Student: The target is the RNA polymerase sigma factor 70 region 4 type 2 domain-containing protein from Aeromicrobium.

Target sequence: MNSTSEQHLQVLDLHGADLHAVASVLTTDPELAEQLVVVAVRTSLPDDDLGRLSGTVVRAWLDGHPEQLETIVPAAPTPLSRLHELPVHQRASLALCRFGGHTYRQAADLLELPAASVADLLTTSLRALHAAPPADGGVTTQAV

Starting minibinder: SLEELRELLDELNEIDYGLFAEFKKEMKEGTLSKRDQYQYYILFKIYKGAIEDVEEEIEEAENQ

Predicted starting complex, target first:
């Protein structure tokens, strides 16, 4: 049996669910999500942990320039529709920190952003996701 | 500030409850695909993590 194939199966057993969660945060396209996970697994080294693997998923996604190619969205809303409307760095930050085993500082290093910016992106993303109208900043005031 | 953290926590809990209510309704109606069930799971994990993070910040602020 090929030892490289055994390594890839072990990586999928250990990290496949988390890597698929990362990819699902990044993109609405299920075929692209699978391709990103496959790329990370096929290029993995035996000692790669979740942080390195999830970083590979995110870098591969960003290298495809998704902000220029994401003109195709599902016709019907899905539970993640609001998440997939977020800017690419907000999705990447959420994916790395919630599912990819990164601290906000490690995610900032990968994304080449200031660490404070990543912390702000995470907070801003959560407020954008809930689709609640802005409580104080966006109130439409009638006459008073 | 601690007041701002408590307000954020209340807001996150309300969102979490609303998402769970939507999920239960769609499961009861039998209209929820496996893809959509997985996507709800992703959302629940995101908000649960955020709630836990805010709870930890509140706890740290109260213990100073």
């Amino acid at each position: 049996m090929n030892s490289t194939s055994e390594q890839h199966l072990q990586v999928l057993d250990l990290h496949g669910a988390d890597l698929h969660a990362v990819a699902s945060v990044l993109t609405t396209d299920p075929e692209l999500a699978e391709q990103l996970v496959v790329v990370a697994v096929r290029t993995s080294l035996p000692d790669d942990d979740l942080g390195r693997l999830s970083g590979t998923v995110v870098r591969a996604w960003l290298d495809g320039h998704p902000e220029q190619l994401e003109t195709i969205v599902p016709a019907a809303p899905t539970p993640l529709s609001r998440l997939h409307e977020l800017p690419v760095h907000q999705r990447a930050s959420l994916a790395l920190c919630r599912f990819g085993g990164h601290t906000y500082r490690q995610a900032a290093d990968l994304l080449e952003l200031p660490a404070a910016s990543v912390a702000d992106l995470l907070t801003t993303s959560l407020r954008a996701l809930h689709a609640a109208p802005p409580a104080d900043g966006g109130v439409t005031t009638q006459a008073v | 500030s601690l007041e701002e953290l408590r307000e954020l926590l209340d807001e996150l809990n309300e969102i979490d409850y609303g998402l769970f209510a939507e999920f239960k309704k769609e499961m009861k109606e039998g209209t929820l695909s496996k893809r959509d069930q997985y996507q709800y799971y992703i959302l629940f994990k995101i908000y649960k993590g955020a709630i836990e993070d805010v709870e930890e910040e509140i706890e740290e602020a109260e213990n100073q």

Tutor: All structures here are predicted, and every verdict on binding is computed from their interfaces rather than measured.

Student: The first design makes the binder replacements Q39M and K45S, in helix 2. Q39 hydrogen-bonds to target T78 and the L80 backbone and rests against P79 and L80; K45 touches target F99.

Tutor: It scores below the start, which remains the incumbent. M39 and S45 keep the packing, but methionine loses the hydrogen bonds, a likely cost.

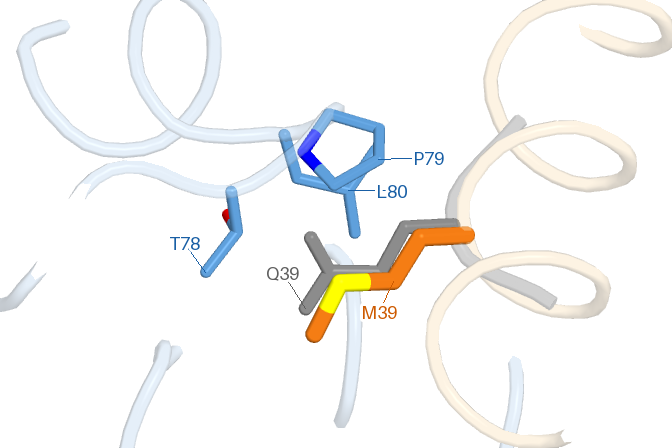
Q39M is shown with the old side chain gray, the new one orange, and target T78, P79 and L80 blue. Dashes in these pictures mark polar contacts in a single prediction; a bond that most other predictions lack is treated as absent in the text.

Student: What about Q39E with L8V? In helix 1, L8 grazes target R127.

Tutor: The pair is predicted to be neutral, so the incumbent stays. V8 still grazes R127, and E39 preserves glutamine's contacts, probably because it has similar reach and also accepts hydrogen bonds.

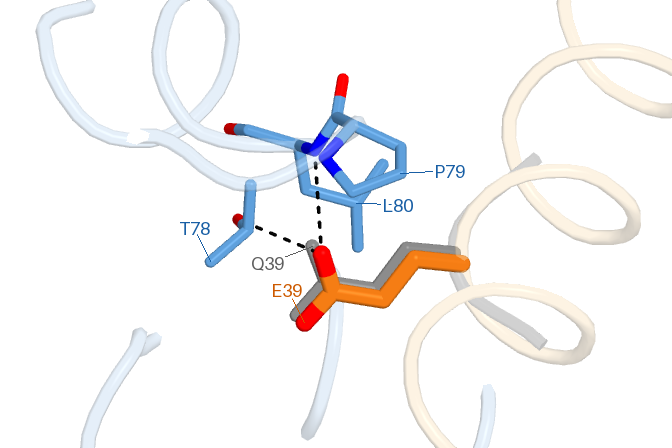
Q39E appears beside target T78, P79 and L80.

Student: And L19I with A50G? L19, in helix 1, has no lasting target contact; A50, in helix 2, touches target L126.

Tutor: This design is predicted to bind far better and becomes the incumbent. I19 makes no lasting contact here, while G50 brushes target R98, L122, T123 and L126. Removing the methyl may let the helix sit closer, though neither replacement is tested alone.

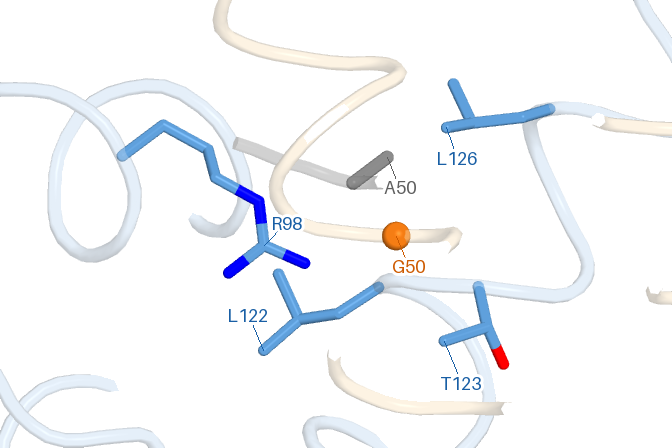
A50G is shown among target R98, L122, T123 and L126.

Student: How do E26A and Q39V fare? E26, in helix 1, lacks a regular target partner; Q39 has its hydrogen bonds to target T78 and L80.

Tutor: They score far below the incumbent, with no reliable placement on the target. Valine's side chain cannot make those bonds, which may be why.

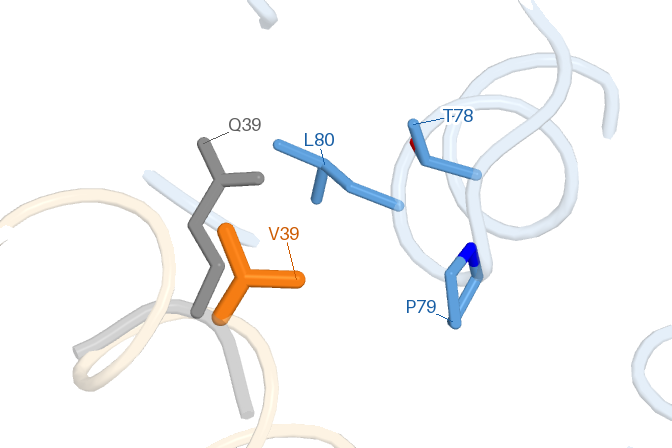
Q39V appears with target T78, P79 and L80.

Student: Suppose Q39R comes with L43I? One helical turn from Q39, L43 also lies against target P79 and L80.

Tutor: A much weaker binder is expected, and its contacts are uncertain. Arginine donates hydrogen bonds where an acceptor seems needed, and isoleucine's branching may also disturb packing.

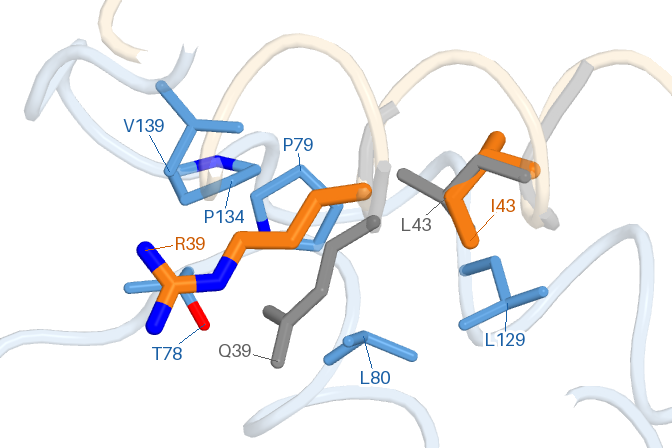
Q39R and L43I are drawn with target residues including T78, P79 and L80.

Student: What of Y38N with Q39L? Y38, next to Q39, hydrogen-bonds to the backbone of target A21.

Tutor: Predicted binding is far worse, and no dependable arrangement emerges. Asparagine is probably too short to reach A21, and leucine lacks glutamine's polar tip.

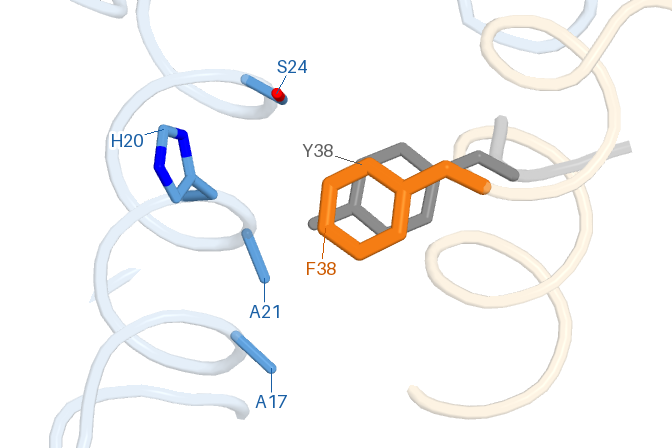
Y38F is shown near target A17, H20, A21 and S24.

Student: Just before that pair in the order of designs comes Y38F with D53E, against the same incumbent. Y38 has its bond to target A21, and D53, in helix 2, forms a salt bridge with target R98.

Tutor: That design scores below the incumbent. F38 touches target H20 and A21 without the hydrogen bond. E53 keeps the bridge and adds packing and a hydrogen bond with target Y104, while binder I46 gains a backbone bond to R98. Losing the hydroxyl may outweigh these gains.

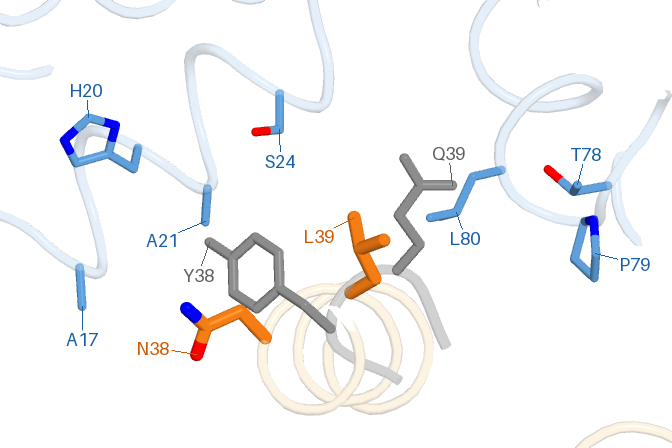
Y38N and Q39L appear with target A17, H20, A21, S24, T78, P79 and L80.

Student: And E4P with Y47E? E4, early in helix 1, has no persistent target contact. Y47, in helix 2, leans on target L126 and hydrogen-bonds to its backbone.

Tutor: Together they are predicted to be very harmful, leaving the binder's position unresolved. Glutamate puts charge beside a hydrophobic residue, and proline may distort helix 1.

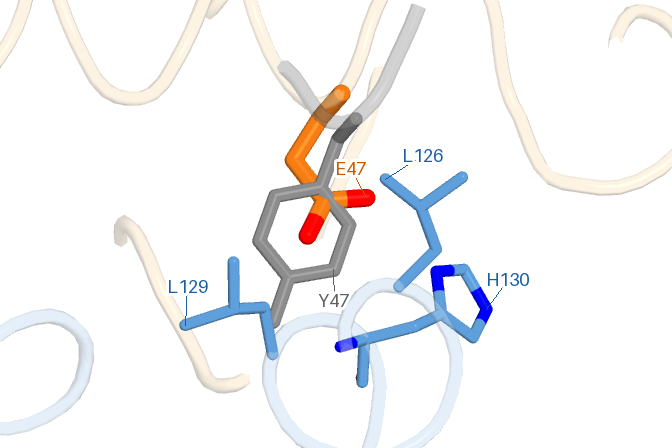
Y47E is shown beside target L126, L129 and H130.

Student: What happens with Y40W and L43V? Both original helix 2 residues touch target P79, and L43 also meets L80.

Tutor: The design scores far below the incumbent. W40 still rests on P79, but V43 hardly reaches P79 or L80, suggesting that valine is too short.

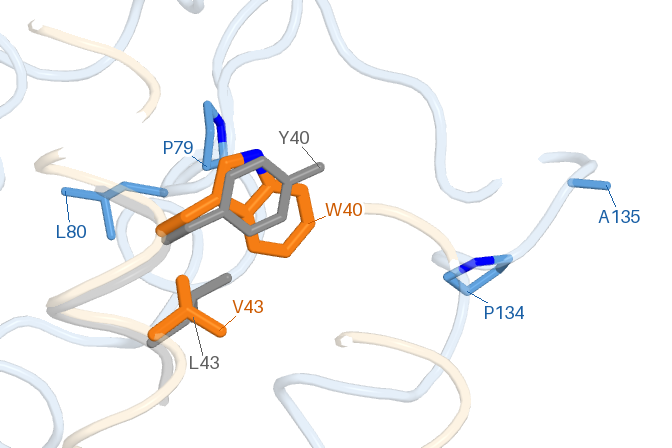
Y40W and L43V appear with target P79, L80, P134 and A135.

Student: How about E11G and D36V? E11, in helix 1, lies along target R127 and forms a salt bridge with it; D36, in helix 2, touches target P79.

Tutor: They are predicted to be strongly deleterious, with no trustworthy complex to inspect. Glycine cannot form the bridge and may loosen the helix; valine's share is unclear.

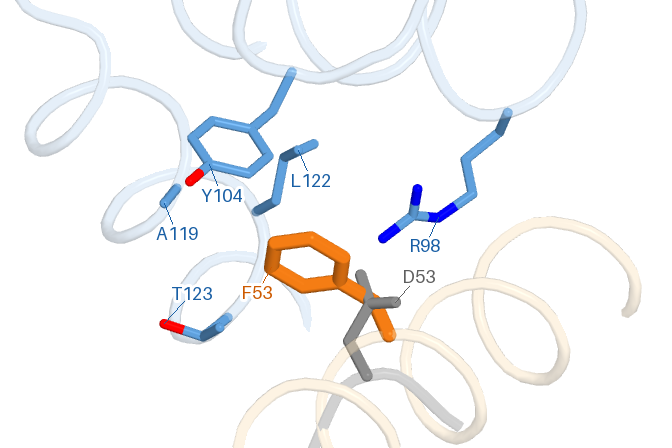
D53F, from the neighbouring design, is shown with target R98, Y104, A119, L122 and T123.

Student: Immediately before that design, and against the same incumbent, comes E7Y with D53F. E7, in helix 1, has no regular target partner; D53 pairs with target R98.

Tutor: It is predicted to bind worse. Y7 finds no partner, and F53 trades the salt bridge for packing against target Y104, A119, L122 and T123. Binder I46 also loses its R98 contact, and Y47 its bond to target L126. The added bulk apparently cannot compensate.

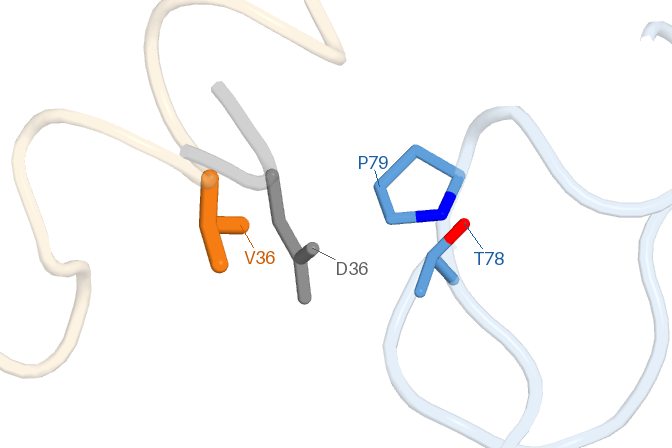
D36V appears beside target T78 and P79.

Student: What about L12F and I42T? L12, in helix 1, touches target L126; I42, in helix 2, sits among target A21, L80 and F99.

Tutor: This is expected to be a far weaker binder, with no convincing placement. Phenylalanine may crowd L126, and threonine may be too small and polar for its hydrophobic surroundings.

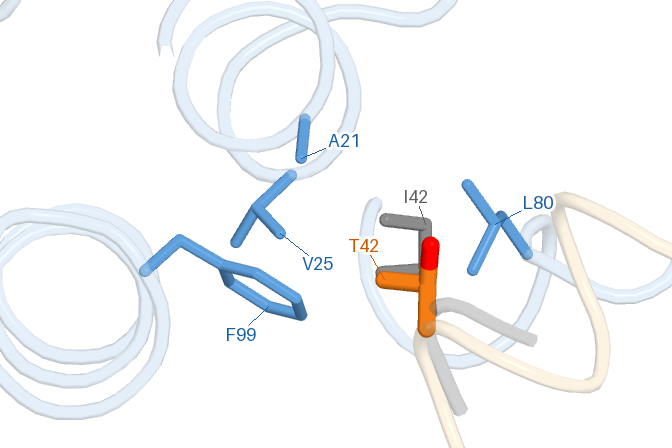
I42T is shown among target A21, V25, L80 and F99.

Student: And E4W with Q39E? E4 has no lasting target contact, and Q39 bonds to target T78 and L80.

Tutor: The design scores above the incumbent and takes its place. W4 lies against target R127 and E39 keeps the hydrogen bonds, though binder I42 loses target A21. An aromatic ring suits arginine, so tryptophan plausibly contributes, but neither replacement is isolated.

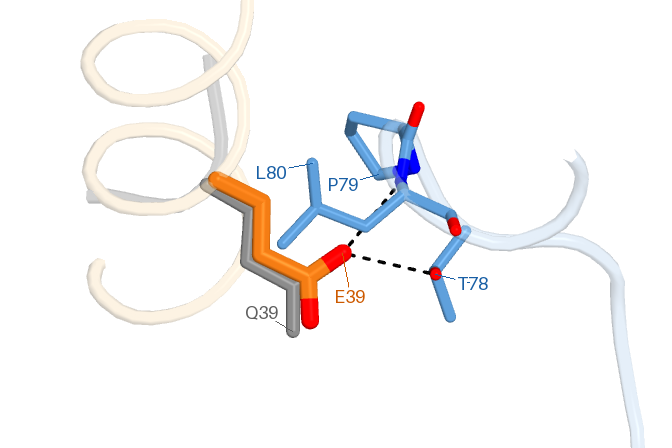
Q39E is drawn with target T78, P79 and L80.

Student: What do D36E and V54T do? In helix 2, D36 touches target P79, and V54 target T123.

Tutor: Binding is predicted to be far worse. E36 retains P79 and binder I46 gains target L83, but T54 has no lasting contact. Losing valine's nonpolar packing may be responsible.

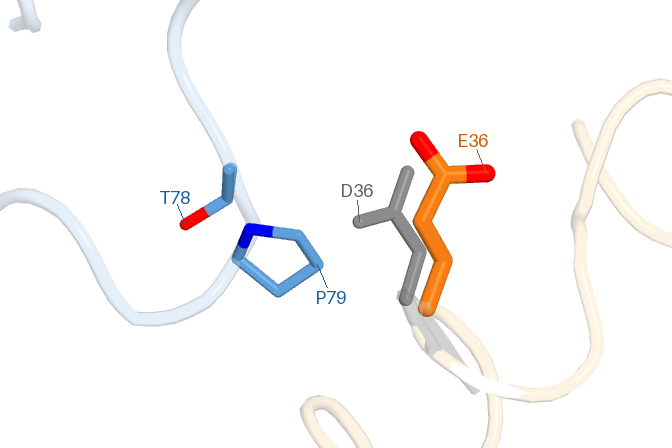
D36E appears beside target T78 and P79.

Student: How about L8V with E57R? L8 now rests against target T124 and R127; E57, in helix 2, has no regular target partner.

Tutor: The pair is predicted to be harmful. V8 keeps only R127, R57 skims target A119 and D120, and binder G49 loses its backbone bond to target R98. The shorter valine may support the interface less well.

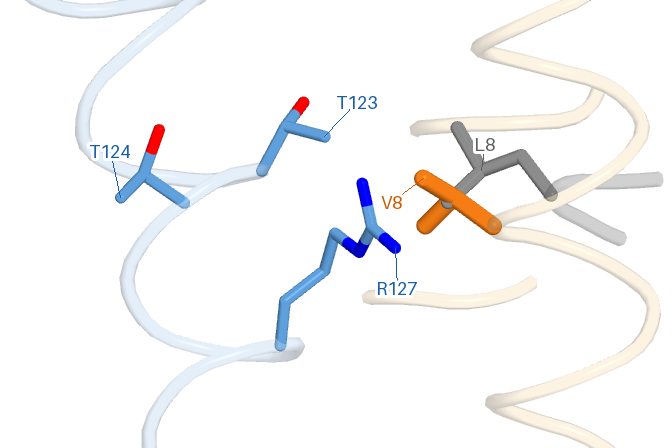
L8V is shown with target T123, T124 and R127.

Student: And Y41V with V54S? Y41, in helix 2, grazes target F99, while V54 contacts target T123.

Tutor: It scores far below the incumbent, and its contacts cannot be assigned reliably. A polar residue at binder position 54 is again suspect, although losing tyrosine could matter too.

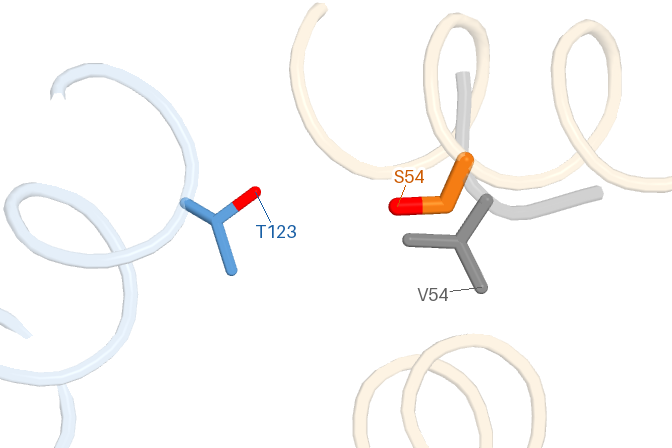
V54S appears beside target T123.

Student: Which design is best overall?

Tutor: The one carrying E4W, L19I, Q39E and A50G, predicted to bind far better than the start: SLEWLRELLDELNEIDYGIFAEFKKEMKEGTLSKRDQYEYYILFKIYKGGIEDVEEEIEEAENQ

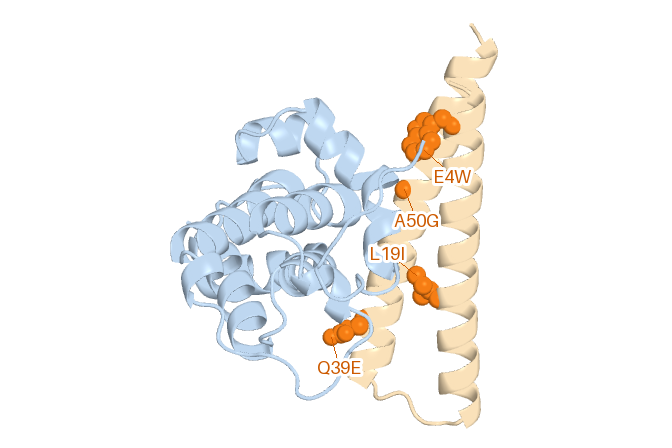
The final complex shows the target pale blue, the binder pale orange, and the changed side chains as orange spheres.

Student: So what does this target want from a binder?

Tutor: The predictions favor glutamine or glutamate at binder position 39, accepting hydrogen bonds from target T78 and L80. Nearby, they favor hydrophobic I42 and L43 against target L80, with I42 and I46 covering target F99. Binder Y38 and Y47 bond to the target backbone, while acidic E11 and D53 pair with target R127 and R98. The best design also has tiny G50, aromatic W4 on target R127, I15 and I19 on target H130, and V54 on target T123.

Since replacements come in pairs, individual preferences are inferences. The predictions disfavor nonpolar residues or arginine at 39, isoleucine or valine at 43, small polar residues at 42 and 54, and giving up those tyrosines or salt bridges.